# Antibody recognition of a Pseudoalteromonadaceae transcriptional regulator

Target, a transcriptional regulator from Pseudoalteromonadaceae (possibly a single domain): MKNNALKKAINIFGDQTSLSKAIGCSQQNISYWLKTGKVAADKVIPLERATGIPRYEFRPDIFPDDNDNNKRAA

Starting antibody Fv, numbered sequentially along each chain: VH: QVQLVQSGAEVKKPGASVKVSCKASGYTFLDYNMNWVRQAPGQGLEWIGVILPFNDATWLDQKFKDRVTITVDKSTSTAYMELSSLRSEDTAVYYCARTRAYRRFDIYWGQGTLVTVSS VL: EIVLTQSPATLSLSPGERATLSCRASESFNNDYSQFFNWFQQKPGQPPKLLIHAVSNLASGVPSRFSGSGSGTDFTLTISSLEPEDFAVYFCQQIAVKTVTFGGGTKVEIK

A model of the two together, with the target as the first chain:
């Protein structure tokens, strides 16, 4: 994941400060995650709740894709 | 079934405050945003603000920023809007409206609460 | 900070006629995940009822005589053949997570 989910999240709230308010972190945390490409694990669920972007788009290493059953059935 | 049940009508004098409640049921309260909207008699709809119940993050329209407080009580799944320093032009029906944060658009309206401000 | 301007303010028509309602946005918003354009119907003493979401999608239970279209800054609600229950006020709306804007409304009334 190359920050696509995090960039979408920022765009949904208009700026990094608004997103940090929505998920309970600092704007500097968001800038750091953009640099590292990796949001903090404890902020993934807050991000999903605030933006509706699925948790697996932020951290697929922690949260599996919700469509695994549909993929296997196909 | 989703329900938003608001508190009853209020009559207030100028300069007072009013607090309207909106009790939610039939869905996971923390997963949806709660908006407040008002409508003066014979007029259009005017957005007041929104709260994200899971962490209390709020955004208010500039017009109301200094007079409105929006809160939630997670234990009762109830949202509140308090408007202070009431004026006659604040006479309106006040609605709560549940919205979804992204891509699938849902909106559910409360029944409305008439607030009348008169001398 | 989008302003929505609806026209006309009042549309006087008879049952069976075609109604065309316009909503113009002060700036374009072409966004597929963070901003939405909707239409609502409202009757006296009732909260608004969703008719159209995301420009052109009928809400559940809304008759097919209702349709929405538009892009950029210009949006249209059409009622192909007015029924008696369609005489009401119609609002357009732009909605995002931290802001909501409504048009001033168009009253569709019996001639």
């Amino acid at each position: 994941m190359k920050n696509n989910a995090l960039k979408k999240a920022i765009n949904i709230f208009g700026d990094q400060t608004s997103l940090s308010k929505a998920i309970g972190c600092s704007q500097q945390n968001i800038s750091y995650w953009l640099k590292t490409g990796k949001v903090a694990a404890d902020k993934v669920i807050p991000l999903e709740r605030a933006t509706g972007i699925p948790r697996y788009e932020f951290r697929p290493d922690i949260f599996p894709d919700d469509n695994d059953n549909n993929k296997r059935a196909a | 079934q989703v329900q938003l049940v608001q508190s009853g009508a209020e009559v207030k004098k100028p300069g007072a405050s009013v607090k309207v409640s909106c009790k939610a049921s039939g869905y996971t309260f923390l997963d949806y945003n709660m908006n407040w909207v008002r409508q003066a008699p014979g007029q259009g709809l005017e957005w007041i603000g929104v709260i994200l119940p899971f962490n209390d993050a709020t955004w208010l329209d500039q017009k109301f920023k200094d007079r409105v407080t929006i809160t939630v009580d997670k234990s009762t799944s109830t949202a509140y809007m308090e408007l202070s320093s009431l004026r006659s032009e604040d006479t309106a029906v006040y609605y709560c409206a549940r919205t979804r944060a992204y891509r699938r658009f849902d909106i559910y309206w409360g029944q409305g609460t008439l607030v009348t401000v008169s001398s | 900070e989008i302003v929505l301007t609806q026209s006309p303010a009042t549309l006087s028509l008879s049952p069976g006629e075609r109604a065309t309602l316009s909503c113009r946005a002060s700036e374009s918003f072409n966004n597929d995940y963070s901003q939405f354009f909707n239409w609502f119907q409202q009757k006296p003493g009732q909260p608004p009822k969703l008719l159209i979401h995301a420009v052109s999608n009928l809400a559940s239970g809304v008759p097919s005589r209702f349709s929405g279209s538009g892009s950029g800054t210009d949006f249209t609600l059409t009622i192909s053949s007015l029924e008696p229950e369609d005489f009401a006020v119609y609002f357009c709306q732009q909605i995002a997570v931290k802001t909501v804007t409504f048009g001033g409304g168009t009253k569709v009334e019996i001639k």

All structures and binding outcomes here are computed predictions, with no experimental measurement behind them.

## The target's Arg49–Gly52 segment

Relative to the starting parent sequence, heavy-chain Leu30→Asn and Phe54→Met gave a much poorer predicted binder. Leu30 had rested against target Arg49, which Asn only grazed. Phe54 had covered target Pro46, Arg49 and Ala50, whereas Met kept only Pro46, suggesting a loss of nonpolar coverage.

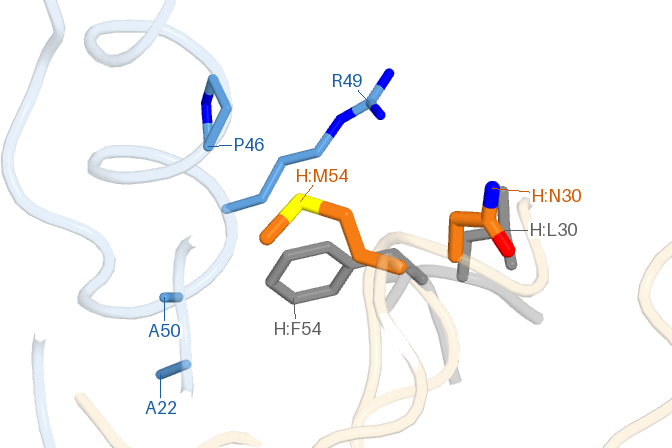
Heavy-chain Phe54→Met and Leu30→Asn near target Pro46, Arg49 and Ala50, with old side chains gray, new ones orange and target residues blue. Only one of the repeated predictions is pictured each time, with dashes for its possible hydrogen bonds; the text counts only contacts that most of the models share.

With heavy-chain Leu30→Ile and Tyr102→Ile plus light-chain Tyr33→His, the antibody was predicted to bind more loosely. Ile30 preserved the contact with target Arg49, and Ile102 added target Ile12, Ile53 and a backbone hydrogen bond with Thr51. His33, however, kept only target Lys8, giving up Asn11 and Ile12, which may have outweighed those gains.

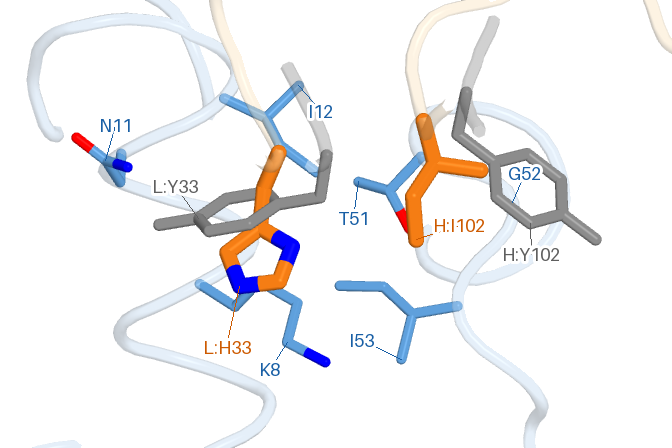
Heavy-chain Tyr102→Ile and light-chain Tyr33→His with target Lys8, Asn11, Ile12 and Thr51–Ile53.

Heavy-chain Leu30→Thr, Ala101→Val and Tyr102→Phe together appeared strongly unfavorable to modelled binding. Thr30 left target Arg49, Val101 remained marginal, and Phe102 kept target Gly52 but lost Thr51. Heavy-chain Leu52 and Phe54 also shed contacts, so the damage seemed distributed.

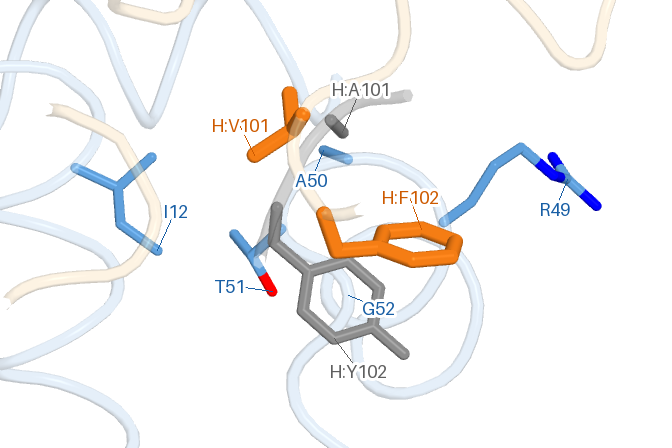
Heavy-chain Tyr102→Phe and Ala101→Val with target Ile12 and Arg49–Gly52.

## Around target Ala22, Asn11 and Ile12

As a result of heavy-chain Ala57→Val and Ala101→Val with light-chain Ala96→Arg, predicted affinity increased, and this variant became the parent sequence. Val57 reached target Ala22 as well as Lys21, while Val101 only brushed Ile12. Where Ala96 had made no lasting contact, the long Arg lay against target Ile12 and hydrogen-bonded to Asn11, including its backbone. Light-chain Val97 also gained a backbone hydrogen bond with Ile12. These polar anchors plausibly helped, although no mutation was tested alone.

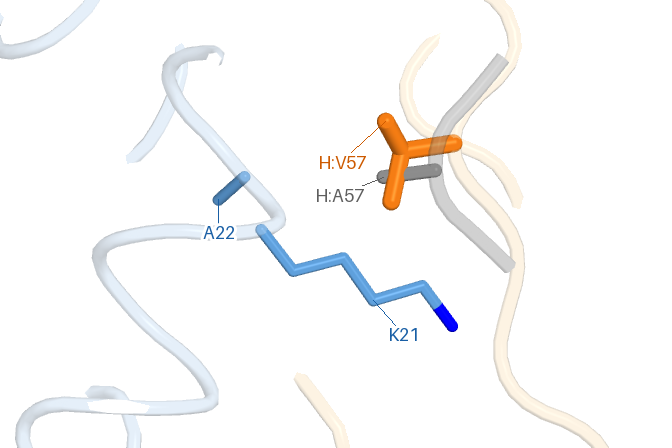
Heavy-chain Ala57→Val beside target Lys21 and Ala22.

The affinity of the heavy-chain Asn55→Trp and Tyr102→Asn variant was estimated to be far below the parent's. Trp55 retained the hydrogen bond to the backbone of target Ala22 and added packing. But Tyr102, which in the new parent hydrogen-bonded to target Lys8 and Glu57 and nestled among Ile12, Gly52, Ile53 and Pro54, gave way to a small Asn that scarcely reached Gly52. The pose shifted, and heavy-chain Leu30 and Phe54 lost contacts.

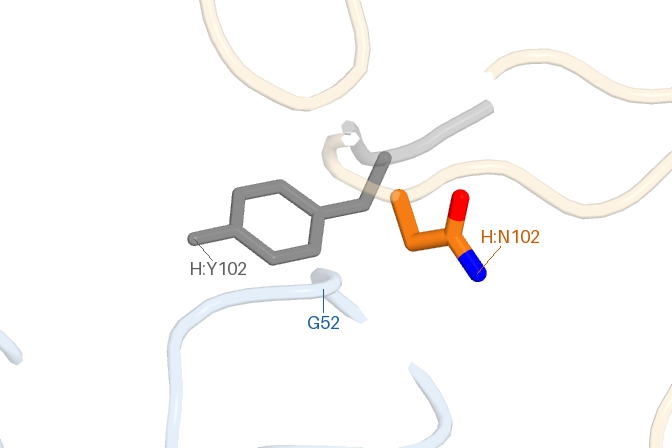
Heavy-chain Tyr102→Asn near target Gly52, with the old binder laid onto the new pose.

Heavy-chain Leu52→Ile with light-chain Phe36→Met and Val97→Glu made a far poorer predicted binder than the parent. The model could not place the complex reliably, so the new contacts were unknown. Leu52 had touched target Ala22, Phe36 had met Asn11 and Ile12, and Val97 had lain against Ile12 and Phe13. A carboxylate would probably suit that last, hydrophobic site poorly.

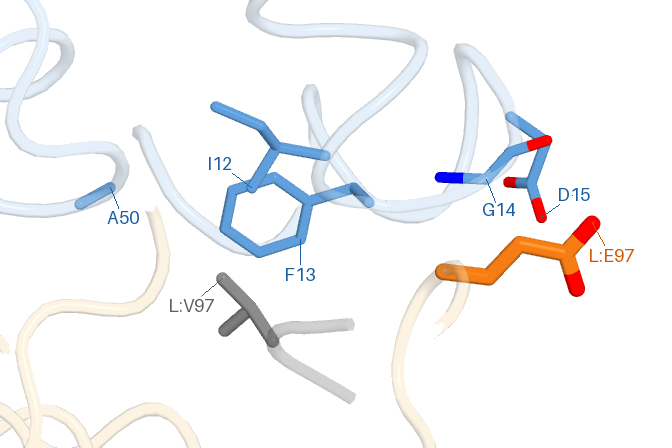
Light-chain Val97→Glu near target Ile12–Asp15 and Ala50, with the variant laid onto the earlier design's pose.

With light-chain Asp32→Glu and Phe36→Leu, binding was predicted to tighten, and both mutations were carried forward. Glu32 lost a faint contact with target Asn11, and Leu36 kept Asn11 but released Ile12, so the direct contacts did not explain the gain. The loops may have settled better: light-chain Tyr33 gained target Lys7 and Lys8, and heavy-chain Tyr102 formed a backbone hydrogen bond with Thr51.

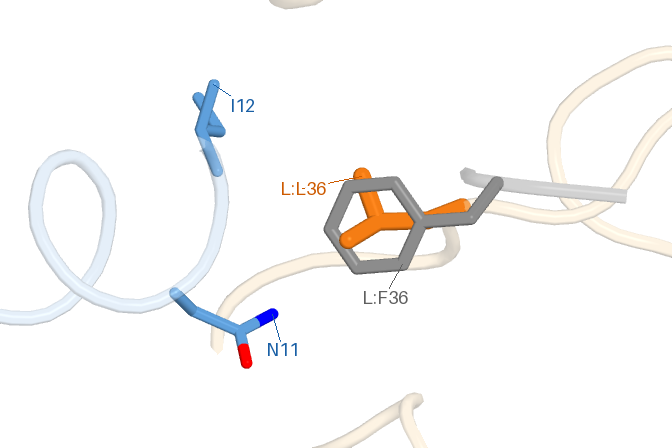
Light-chain Phe36→Leu beside target Asn11 and Ile12.

Light-chain Leu36→Gln and Arg96→Lys seemed highly unfavorable to computed binding. Gln36 withdrew from target Asn11. Lys96 preserved the charge but lost both the hydrogen bond to Asn11's backbone and the packing along target Ile12–Gly14, suggesting that arginine's reach and flat guanidinium offered more than charge.

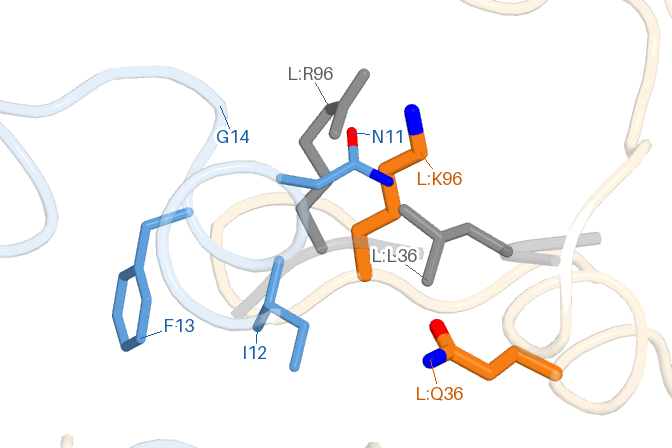
Light-chain Arg96→Lys and Leu36→Gln with target Asn11–Gly14.

## The aromatic contacts and their neighbours

Following heavy-chain Phe54→Met and light-chain Tyr33→Lys, predicted affinity decreased. Met54 held target Pro46 and Arg49 but again missed Ala50. Tyr33 had lain along target Asn4, Lys7 and Lys8, whereas Lys33 merely skimmed Asn11. A ring can rest on the hydrocarbon stems of lysines, while another lysine may be repelled.

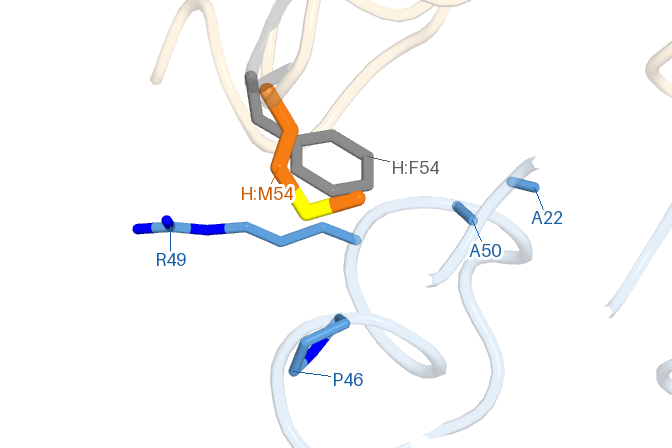
Heavy-chain Phe54→Met with target Ala22, Pro46, Arg49 and Ala50.

The variant combining heavy-chain Phe54→Met and Tyr102→Asn with light-chain Tyr33→Val had a much lower estimated affinity than the parent. Met54 once more lacked target Ala50, Val33 made no sustained contact, and Asn102 retained only target Gly52 from tyrosine's network. The larger drop than in the preceding variant pointed toward Tyr102, though position 33 also differed.

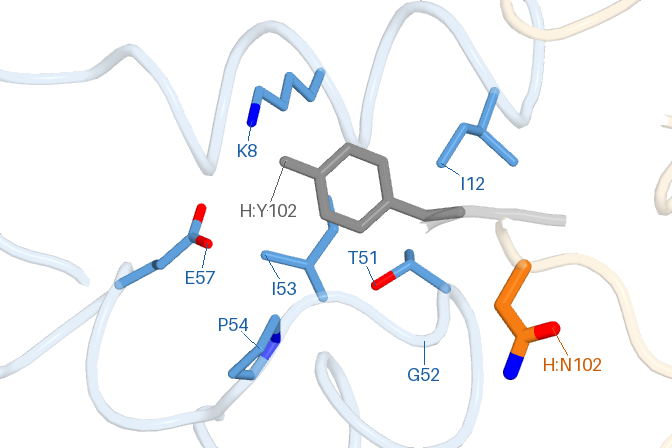
Heavy-chain Tyr102→Asn with target Lys8, Ile12, Thr51–Pro54 and Glu57.

Heavy-chain Leu30→Thr and light-chain Val55→Ala yielded a poorer predicted binder than the parent. Thr30 hardly reached target Arg49, and heavy-chain Tyr102 lost target Pro54. Neither residue at light-chain position 55 engaged the target, making the shorter side chain at 30 the more visible explanation, though an indirect effect remained possible.

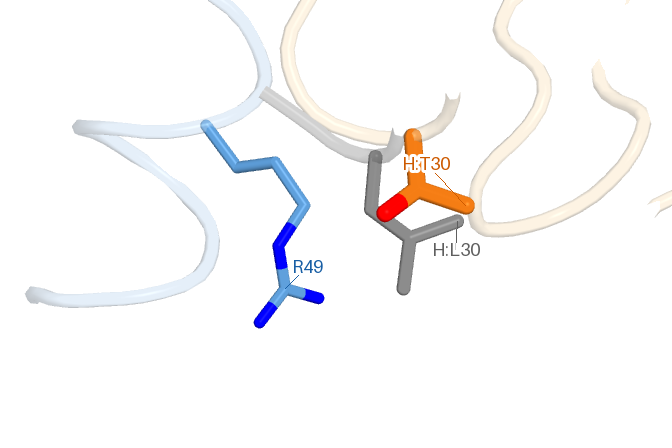
Heavy-chain Leu30→Thr beside target Arg49.

With heavy-chain Val57→Leu and light-chain Asn31→Phe, modelled binding was far looser. Leu57 added target Ala22 to its Lys21 contact, but Phe31 could not replace asparagine's hydrogen bond to target Asn11. The salt bridge from heavy-chain Asp31 to target Arg49 and the hydrogen bond from heavy-chain Asn33 to the Ala50 backbone also disappeared.

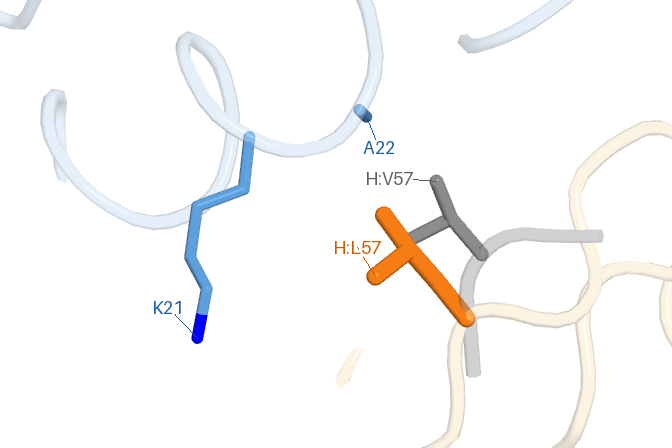
Heavy-chain Val57→Leu beside target Lys21 and Ala22.

Placed in the parent, heavy-chain Phe54→Leu and light-chain Leu36→Glu appeared very unfavorable to predicted binding. Leu54 lost the ring's seat on target Pro46, Arg49 and Ala50, Glu36 left target Asn11, and the pose moved. As with Gln, a polar side chain at 36 seemed unable to substitute for leucine.

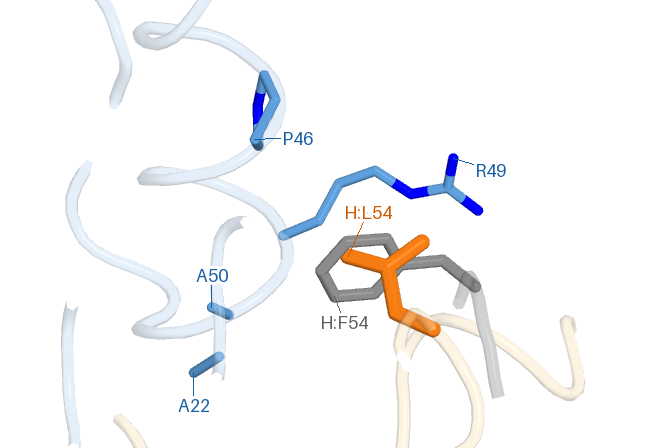
Heavy-chain Phe54→Leu with target Ala22, Pro46, Arg49 and Ala50.

## The base of CDR-H3 and the polar contacts

As a result of heavy-chain Thr99→Leu and Ile107→Asp, computed affinity rose, and this variant became the parent. Neither position held a contact with the target before or after. Both flank CDR-H3 and may have repositioned it: heavy-chain Arg104 now lay against target Glu48, Gly52 and Pro54, although heavy-chain Arg100 left Gly52 and Tyr102 lost its backbone bond with Thr51.

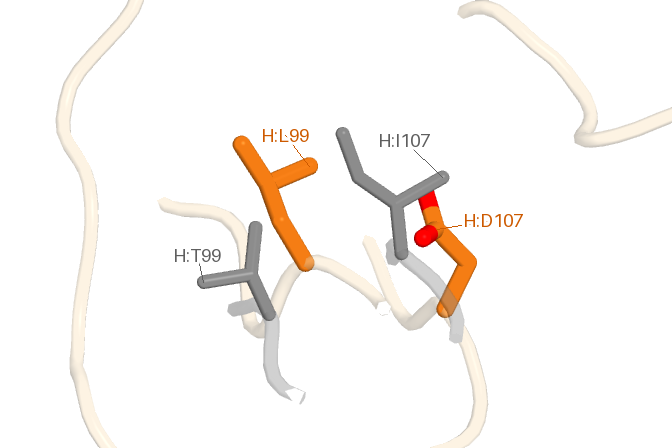
Heavy-chain Thr99→Leu and Ile107→Asp, with no target residue close enough to be drawn.

For heavy-chain Leu52→Val with light-chain Ser34→Asp and Arg96→Ile, affinity was estimated to be far lower than the parent's. The shorter Val52 nearly lost target Ala22, while Asp34 preserved a hydrogen bond to target Asn11. Ile96 touched target Ile12 and Phe13 but could not reproduce arginine's bonds to Asn11, so packing alone was apparently insufficient. Heavy-chain Arg103 also lost its salt bridge with target Glu57.

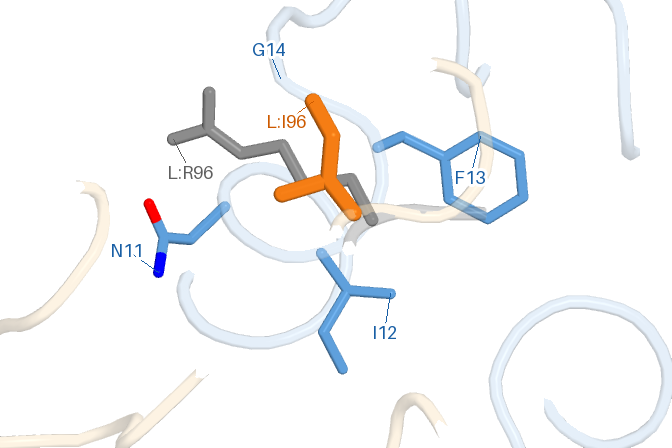
Light-chain Arg96→Ile with target Asn11–Gly14.

Heavy-chain Asp31→Thr and light-chain Ser34→Arg made the antibody a much poorer predicted binder. Neutral Thr31 forfeited the salt bridge with target Arg49. Arg34 lost serine's hydrogen bond to target Asn11, and light-chain Phe29 and Asn31 lost theirs too, suggesting that the bulky side chain disturbed the loop.

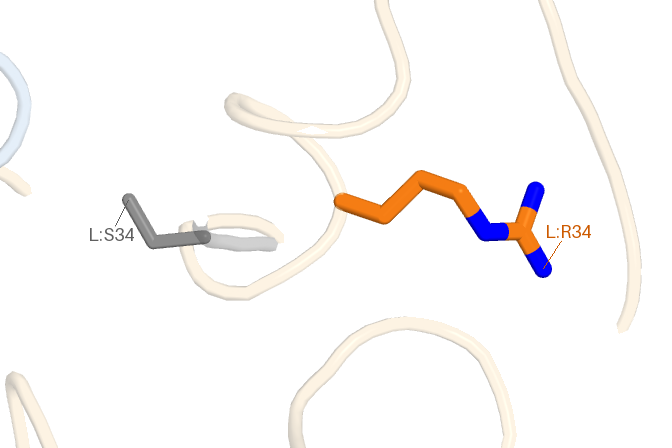
Light-chain Ser34→Arg, with the old binder laid onto the new pose and no target residue close enough to be drawn.

## What the target wants from a binder

The best design carried heavy-chain Ala57→Val, Thr99→Leu, Ala101→Val and Ile107→Asp with light-chain Asp32→Glu, Phe36→Leu and Ala96→Arg. It was predicted to bind far better than the starting antibody, with a confidently modelled interface.

Final sequence: VH: QVQLVQSGAEVKKPGASVKVSCKASGYTFLDYNMNWVRQAPGQGLEWIGVILPFNDVTWLDQKFKDRVTITVDKSTSTAYMELSSLRSEDTAVYYCARLRVYRRFDDYWGQGTLVTVSS VL: EIVLTQSPATLSLSPGERATLSCRASESFNNEYSQLFNWFQQKPGQPPKLLIHAVSNLASGVPSRFSGSGSGTDFTLTISSLEPEDFAVYFCQQIRVKTVTFGGGTKVEIK

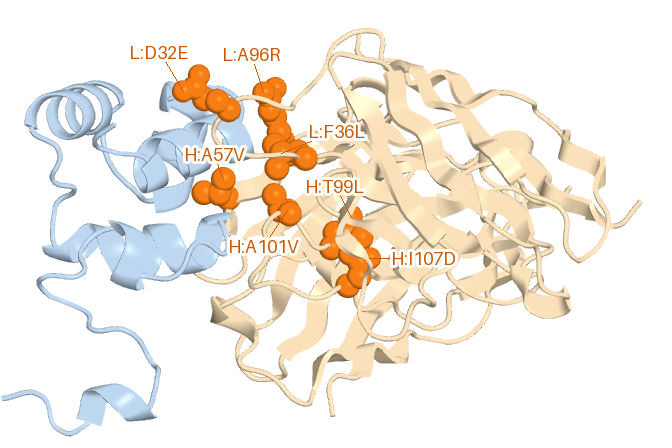
The final complex, with the target pale blue, the binder pale orange and side chains that differ from the start as orange spheres.

Because mutations always came in groups, preferences at single positions remained inferences. The predictions favored surrounding target Asn11 with hydrogen bonds from light-chain Asn31, Ser34, Arg96 and the Phe29 backbone. They favored nonpolar light-chain Leu36 and Val97 over target Ile12 and Phe13, and heavy-chain Leu52, Val57 and Trp59 around target Lys21 and Ala22.

Aromatic rings were preferred at heavy-chain Phe54, against target Arg49 and Ala50; at heavy-chain Tyr102, among target Lys8, Ile12 and Ile53; and at light-chain Tyr33, along target Lys7 and Lys8. Complementary charges completed the interface, pairing heavy-chain Asp31 with target Arg49, heavy-chain Arg103 with target Glu57, and light-chain Lys98 with target Asp15. Heavy-chain Leu99 and Asp107 were favored together without touching the target.

The predictions disfavored variants that replaced those rings or light-chain Arg96, put polar side chains at heavy-chain 30 or light-chain 36 and 97, put bulky ones at light-chain 31 or 34, or removed the charge of heavy-chain Asp31.